Side-chain replacements in a minibinder against a Fusobacterium phosphoesterase

The target is a phosphoesterase from Fusobacterium, possibly a single domain of it.

Target sequence: MKILFITDSHRHFSFLVEMMEKEKPQRVFAMGDYTKDFEELSYLYSEIPFEIVKGNCDFWDSHFSEEKIIFLEGKRIFLTHGHLYGVKSSYDSLREMGRKMKCDIILFGHTHREFLEEKDMILANPGAAQDGKYGILDLQKEK

Starting binder, 63 residues: QVLAEIRADGLRFALVRGDFPPSPAANDPSLSRDERVEAFVEFVRERKGDAAAERLRRYRRAR

A model of the two together, with the target as the first chain:
């Protein structure tokens, strides 16, 4: 199962379309800033499931949650923009929350910096979609 | 360009940077809002076809 994970599009909708056409993912996870970009992308690719959470710039968007936990192929995946966990200063609060919720994977944004770390869980930020940066997660079917 | 990659039990992560063209009309101050919408609709038509372009137009018209 091929998943595109994106964050911080900041009105760069054309980059999102290019990413979708290049990668042809089966699912999309979007970590906010701006939820309107990801919502519009979901209407354009209506056959593909989207999971969208709000960023700090999306405060007014009552249609989406601040965070989600997704259970997929035996993995517990935490989606957050990261701004509620102070990720511009440290990843410690985000890691602690992931451990508390027993997550296998944390996907976040906000910093506009790509980051990938594998320890007791995987912590990933793809960097900003406004900079043409994105992430691909391939999950093998369980069972 | 692959910026980072992990392979772990039952999964693969890759962080990627694409070389994507700039948005059509994004920096054209001579275009109205409606002209920008039509430019994006045509961008989508070229990549995903007429049906997708019409869905985008309807979505933007409703907003």
């Amino acid at each position: 199962m091929k998943i595109l994970f994106i964050t911080d599009s900041h009105r760069h909708f054309s980059f999102l379309v290019e990413m979708m056409e290049k990668e042809k993912p089966q699912r999309v996870f979007a970590m906010g800033d701006y939820t309107k970009d990801f919502e519009e992308l979901s209407y354009l690719y209506s056959e593909i499931p989207f999971e969208i959470v709000k960023g700090n710039c999306d405060f007014w968007d009552s249609h989406f949650s601040e965070e989600k936990i997704i259970f997929l192929e035996g993995k517990r995946i935490f989606l957050t923009h990261g701004h509620l966990y102070g990720v511009k200063s440290s990843y410690d609060s985000l890691r602690e929350m992931g451990r508390k919720m027993k997550c296998d994977i944390i996907l976040f944004g906000h910093t506009h910096r790509e980051f990938l770390e594998e320890k007791d869980m995987i912590l990933a930020n793809p960097g900003a979609a406004q900079d043409g940066k994105y992430g691909i997660l391939d999950l093998q079917k369980e069972k | 360009q692959v910026l980072a990659e992990i392979r772990a039990d039952g999964l693969r992560f890759a962080l990627v940077r694409g070389d994507f063209p700039p948005s059509p009309a994004a920096n054209d101050p001579s275009l109205s809002r409606d002209e920008r919408v039509e430019a994006f609709v045509e961008f989508v038509r070229e990549r995903k076809g007429d049906a997708a372009a019409e869905r985008l137009r309807r979505y933007r018209r409703a907003r």

The site has a sheet side and a helical side. The binder's second strand pairs with the target backbone from Gly132 to Gln140, while its two helices lie against target helices bearing Ser14, Glu18, Glu40 and Tyr43.

All structures and binding outcomes here are computed, not measured. Each step is made on the best design so far, called the baseline, and is carried forward only if it improves on it.

Problem 1. Following R47Q, how does the binder compare with the baseline?

Solution. It is predicted to bind comparably. Arg47, in the binder's first helix, forms a salt bridge with target Glu18. Neutral glutamine instead rests against target Val17, and binder Phe43 also loses touch with Glu18. The salt bridge appears dispensable.

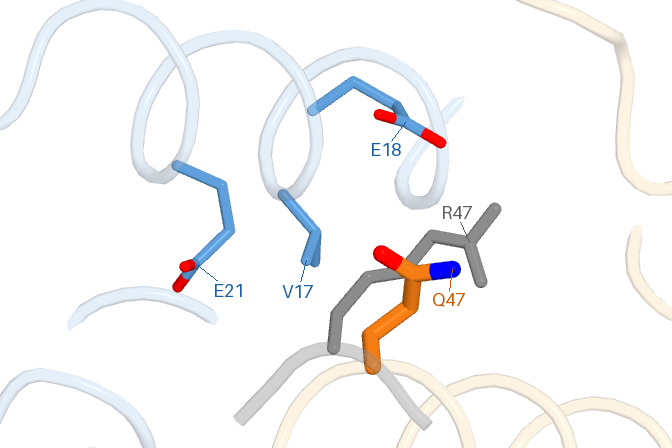
R47Q, with the old side chain gray, the new one orange, and target Val17, Glu18 and Glu21 blue. Each close-up shows one of several predicted models, with close polar atoms joined by dashes; the text follows the consensus of the predictions, so the two can differ.

Problem 2. Should we expect V16K to leave binding intact, or change it?

Solution. Leave it intact, by prediction. On the second strand, lysine keeps valine's backbone hydrogen bond and packing with target Tyr134, adding contact with target Ile136 and a salt bridge to Glu23. The cost of drawing charges out of water may offset these gains.

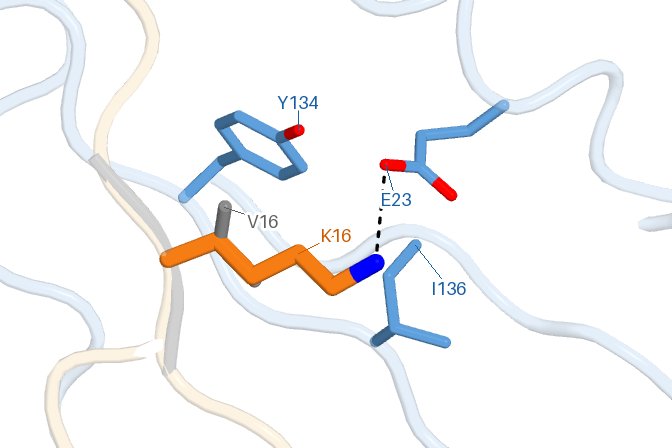
V16K beside target Glu23, Tyr134 and Ile136.

Problem 3. Could F13M+R47N+K48V cost the binder some of its grip?

Solution. No, the modelled grip stays as before. Second-strand Met13 occupies the same hydrophobic target pocket as phenylalanine, though it misses Ile105 and Leu107 there. Asn47 gives up the bridge to target Glu18, and loop residue 48 trades target Leu44 and Tyr45 for Glu21. The pocket seems to tolerate another nonpolar occupant.

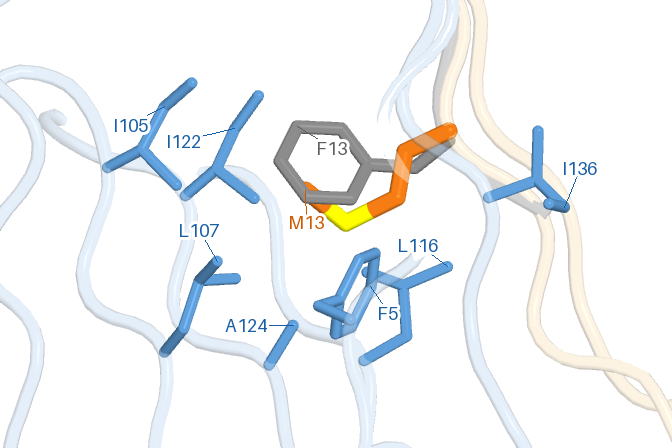
F13M among target Phe5, Ile105, Leu107, Leu116, Ile122 and Ala124.

Problem 4. In which direction does A52G shift affinity?

Solution. Neither; predicted affinity is about unchanged. Alanine and glycine alike only graze target Leu44 from the second helix. Binder Tyr59 gains a hydrogen bond to target Glu39 without evident benefit.

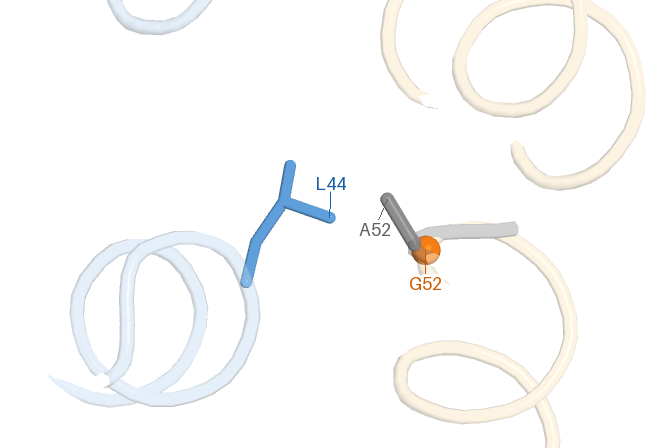
A52G near target Leu44.

Problem 5. Would you expect E5L to help the binder engage the target?

Solution. No, computed engagement seems unaffected. This first-strand position hardly reaches target Leu116 before or after, so leucine probably has little surface to bury.

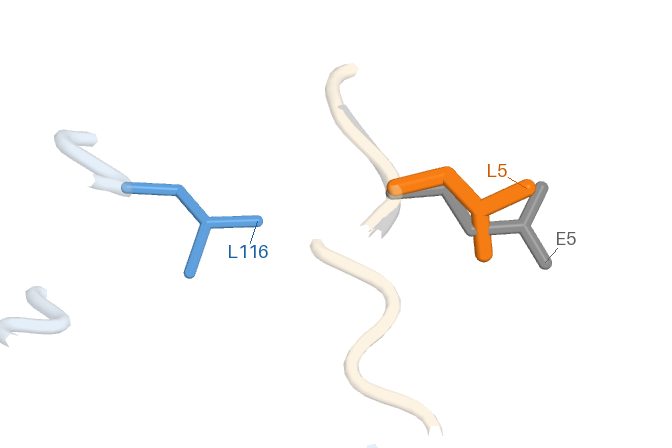
E5L near target Leu116.

Problem 6. After R60P, how does binding compare with the baseline?

Solution. Predicted binding is similar. Arg60, in the second helix, forms a salt bridge with target Glu40, whereas proline makes no lasting contact. Proline disrupts helices, but perhaps does little harm so near the chain's end.

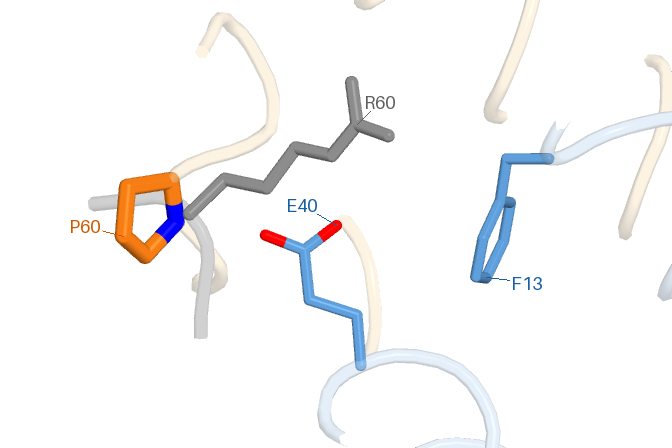
R60P with target Phe13 and Glu40.

Problem 7. Does L11Y leave binding intact, or change it?

Solution. Binding is expected to stay intact. Second-strand Leu11 lies against target Lys75, Ile122 and Leu139. Tyrosine keeps Ile122 and hydrogen-bonds to target Glu118, while binder Arg12 loses its salt bridge to target Asp138. Gains and losses plausibly cancel.

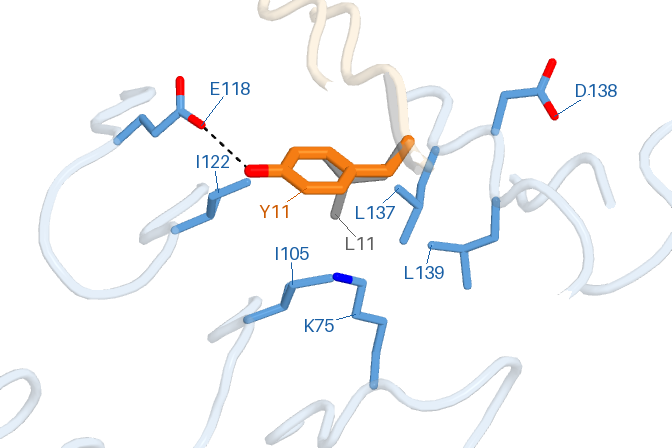
L11Y among target Lys75, Glu118, Ile122, Asp138 and Leu139.

Problem 8. Could L3I loosen the binder's grip?

Solution. No, the predicted grip holds. Isoleucine on the first strand retains leucine's contact with target Glu114 and drops the one with Lys133, which apparently matters little.

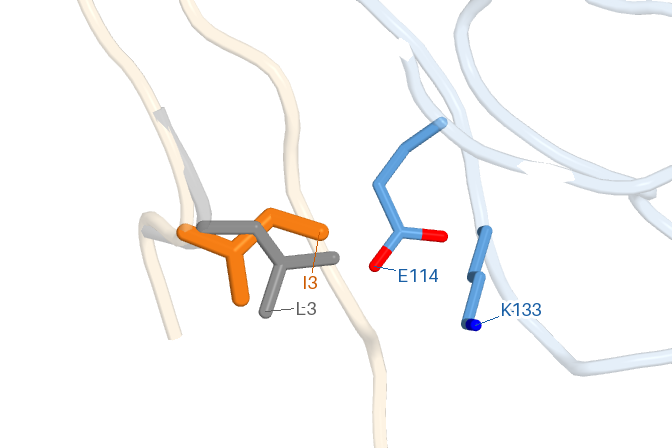
L3I beside target Glu114 and Lys133.

Problem 9. Which way does R12Y+L15E+Y59N move affinity?

Solution. Downward; predicted affinity drops. Second-strand Leu15 nestles among target Phe5, Phe115, Leu116 and Pro126, whereas glutamate pairs with target Lys133. Tyr12 loses the bridge to target Asp138, and second-helix Asn59 leaves target Glu40 and Tyr43.

The binder also slides: the backbone partner of its residue 12 changes from Asp138 to Ile136, and that of its Gly10 from Gln140 to Asp138. A charge unsuited to a nonpolar patch could drive this slip, but no replacement is tested alone.

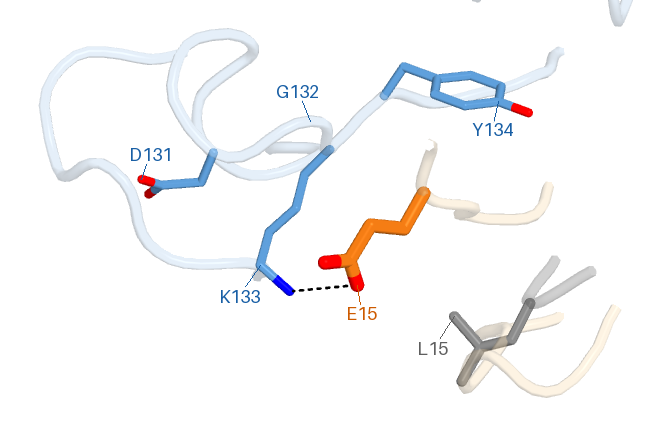
L15E, with the old binder laid onto the new pose, near target Asp131, Gly132, Lys133 and Tyr134.

Problem 10. Would E5L+A14I+P22A help engagement?

Solution. No, modelled engagement is much the same. Second-strand residue 14 bonds to target Ile136 through its backbone, which isoleucine preserves. Binder residues 5 and 22 remain at the fringe, by target Leu116 and Phe15 respectively.

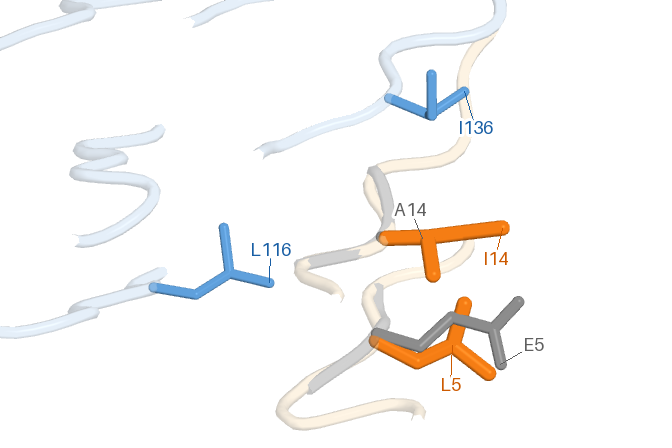
A14I and E5L with target Leu116 and Ile136.

Problem 11. Following S23F, how does the binder compare with the baseline?

Solution. It is predicted to bind far better. Loop residue Ser23 scarcely reaches target Ser14, while phenylalanine settles against it. Binder Leu56 also gains contact with target Phe13, and binder Arg47 adds packing against target Glu18. The large ring may fill a gap and seat the binder more closely on the helical side. S23F joins the baseline.

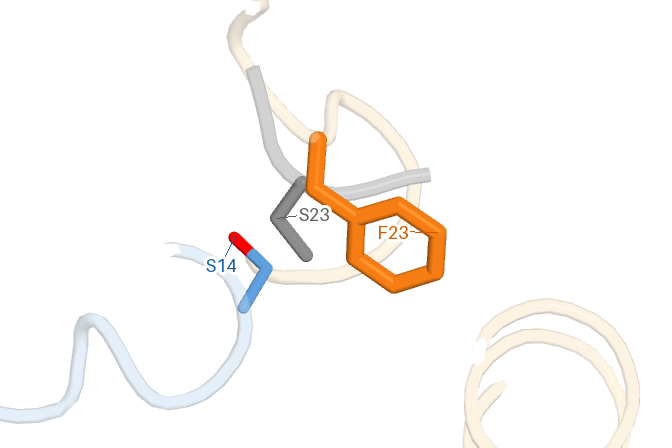
S23F beside target Ser14.

Problem 12. Should we expect P22I to preserve binding, or change it?

Solution. Change it for the worse, by prediction. Both loop residues merely brush target Phe15, and binder Arg55 loses its packing against target Tyr43. The contacts explain little. Since alanine is tolerated in step 10, before Phe23 is present, isoleucine's branched bulk may be the trouble.

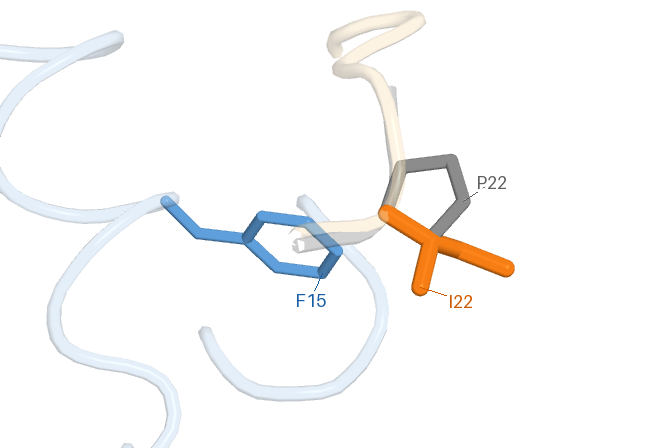
P22I near target Phe15.

Problem 13. Could R60Y cost the binder some grip?

Solution. Yes, the computed grip loosens greatly. Tyrosine turns the salt bridge with target Glu40 into a hydrogen bond. Binder Leu56 loses target Phe13 and Glu40, and binder Arg55 its packing with target Tyr43, although binder Arg63 gains a bridge to target Glu39. Proline removes the Glu40 bridge harmlessly on the earlier baseline, so a bulky ring unsettling the second helix is the likelier cause.

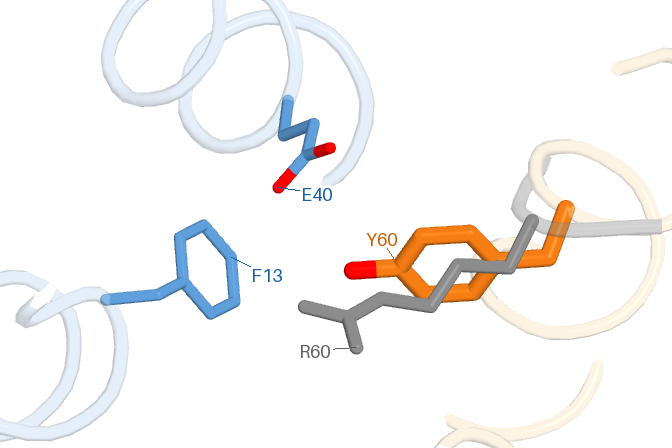
R60Y with target Phe13 and Glu40.

Problem 14. Would you expect A26E to help the binder engage?

Solution. Yes, it is predicted to help. Loop residue Ala26 has no stable contact. Glutamate reaches target His12 and hydrogen-bonds to the Ser14 side chain and the backbone of target Phe13 and Ser14. These last residues begin a helix, where free backbone NH groups suit a carboxylate, so Glu26 probably acts as a cap. The baseline becomes S23F+A26E.

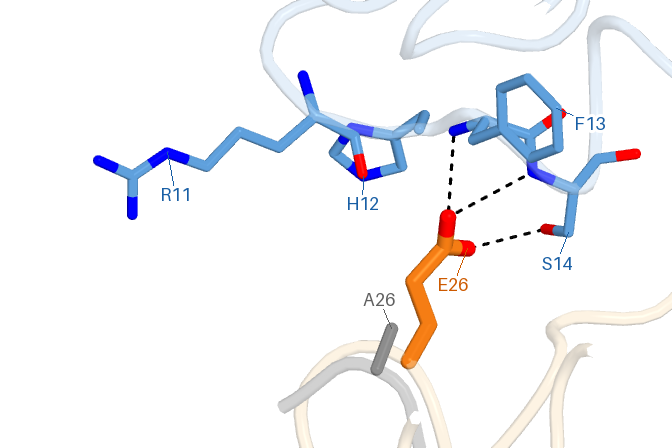
A26E with target Arg11, His12, Phe13 and Ser14.

Problem 15. In which direction does F13L+F40L+R55K shift affinity?

Solution. Upward; predicted affinity rises. Binder Leu13 keeps target Phe5, Leu116, Ala124 and Leu137 but gives up Ile105, Leu107 and Ile122. First-helix Leu40 meets target Phe13 and Ser14, as phenylalanine does. Second-helix Lys55 preserves arginine's contacts with target Tyr43, adding Leu44 and a hydrogen bond to Ser46.

Binder Asn27 also gains a bond to the backbone of target Arg11. A closer fit on the helical side may be responsible, though credit cannot be divided. All three replacements enter the baseline.

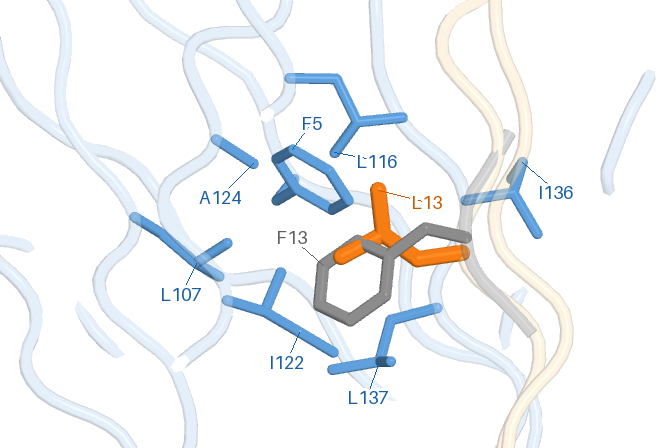
F13L among target Phe5, Leu107, Leu116, Ile122, Ala124 and Leu137.

Problem 16. With G10L+K48M+Y59V, how does binding compare with the baseline?

Solution. It is predicted to be far worse. In the baseline, binder loop residue Gly10 bonds to the backbone of target Gln140, binder Lys48 meets target Leu44 and Tyr45, and binder Tyr59 covers target Glu40 and Tyr43. The variant cannot be placed reliably, so its contacts are unknown. Losing a flexible glycine between the strands, or the tyrosine ring, might contribute.

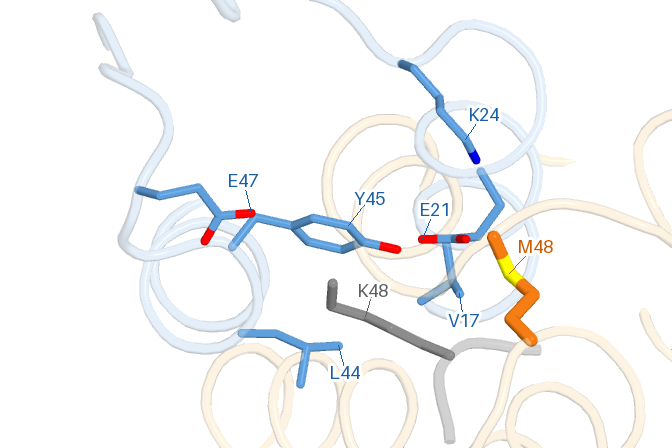
K48M, with the variant laid onto the earlier design's pose, near target Glu21, Leu44 and Tyr45.

Problem 17. Should L56V leave binding intact, or alter it?

Solution. Modelled binding stays intact. Second-helix Leu56 touches target Phe13 and Glu40, while the shorter valine meets target Leu44. One nonpolar contact seems to substitute for another.

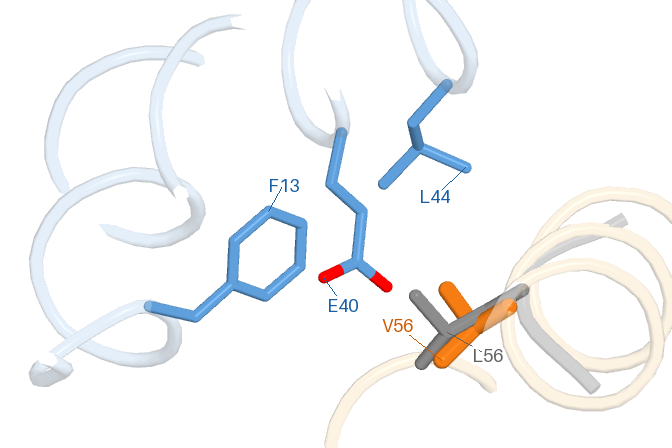
L56V with target Phe13, Glu40 and Leu44.

Problem 18. Could R58D weaken the grip?

Solution. No, the predicted grip stays as before. Second-helix Arg58 only skims target Tyr43, and aspartate has no persistent contact, so the charge reversal is probably too peripheral to matter.

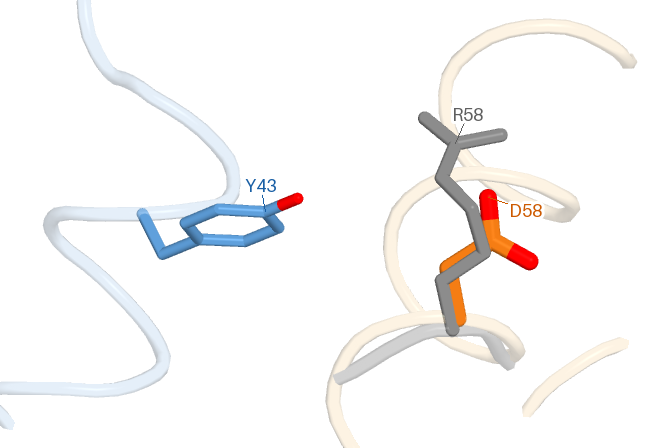
R58D near target Tyr43.

The best design carries F13L+S23F+A26E+F40L+R55K and is predicted to bind far better than the start.

Final sequence: QVLAEIRADGLRLALVRGDFPPFPAENDPSLSRDERVEALVEFVRERKGDAAAEKLRRYRRAR

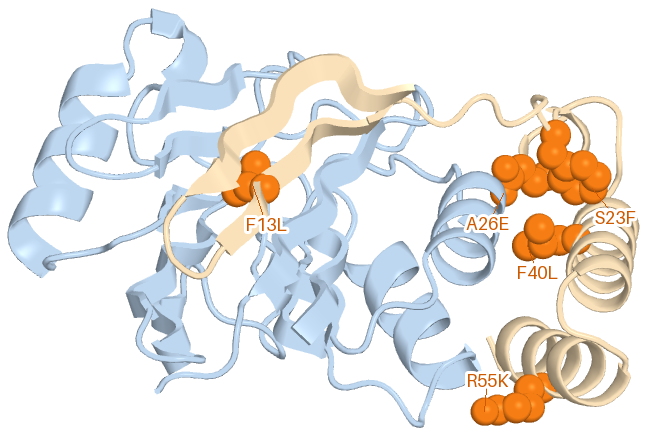
The final complex, with the target pale blue, the binder pale orange, and side chains that differ from the start as orange spheres.

On the sheet side of this target, the predictions favor a binder strand held in register by backbone bonds from positions 10, 12, 14, 16 and 18, with nonpolar side chains at 13 and 15. Position 13 need not be aromatic. On the helical side, the clearest gains come from the binder loop facing target His12 to Ser14: a large ring at 23 and a carboxylate at 26. Binder Leu40 and Lys55 are favored as a set with Leu13.

The predictions disfavor isoleucine at binder position 22 and tyrosine at 60. They also caution against charging Leu15 or replacing Gly10 or Tyr59, although that evidence comes only from combined replacements. Adding or removing a lone salt bridge, as V16K and R47Q do, makes little predicted difference.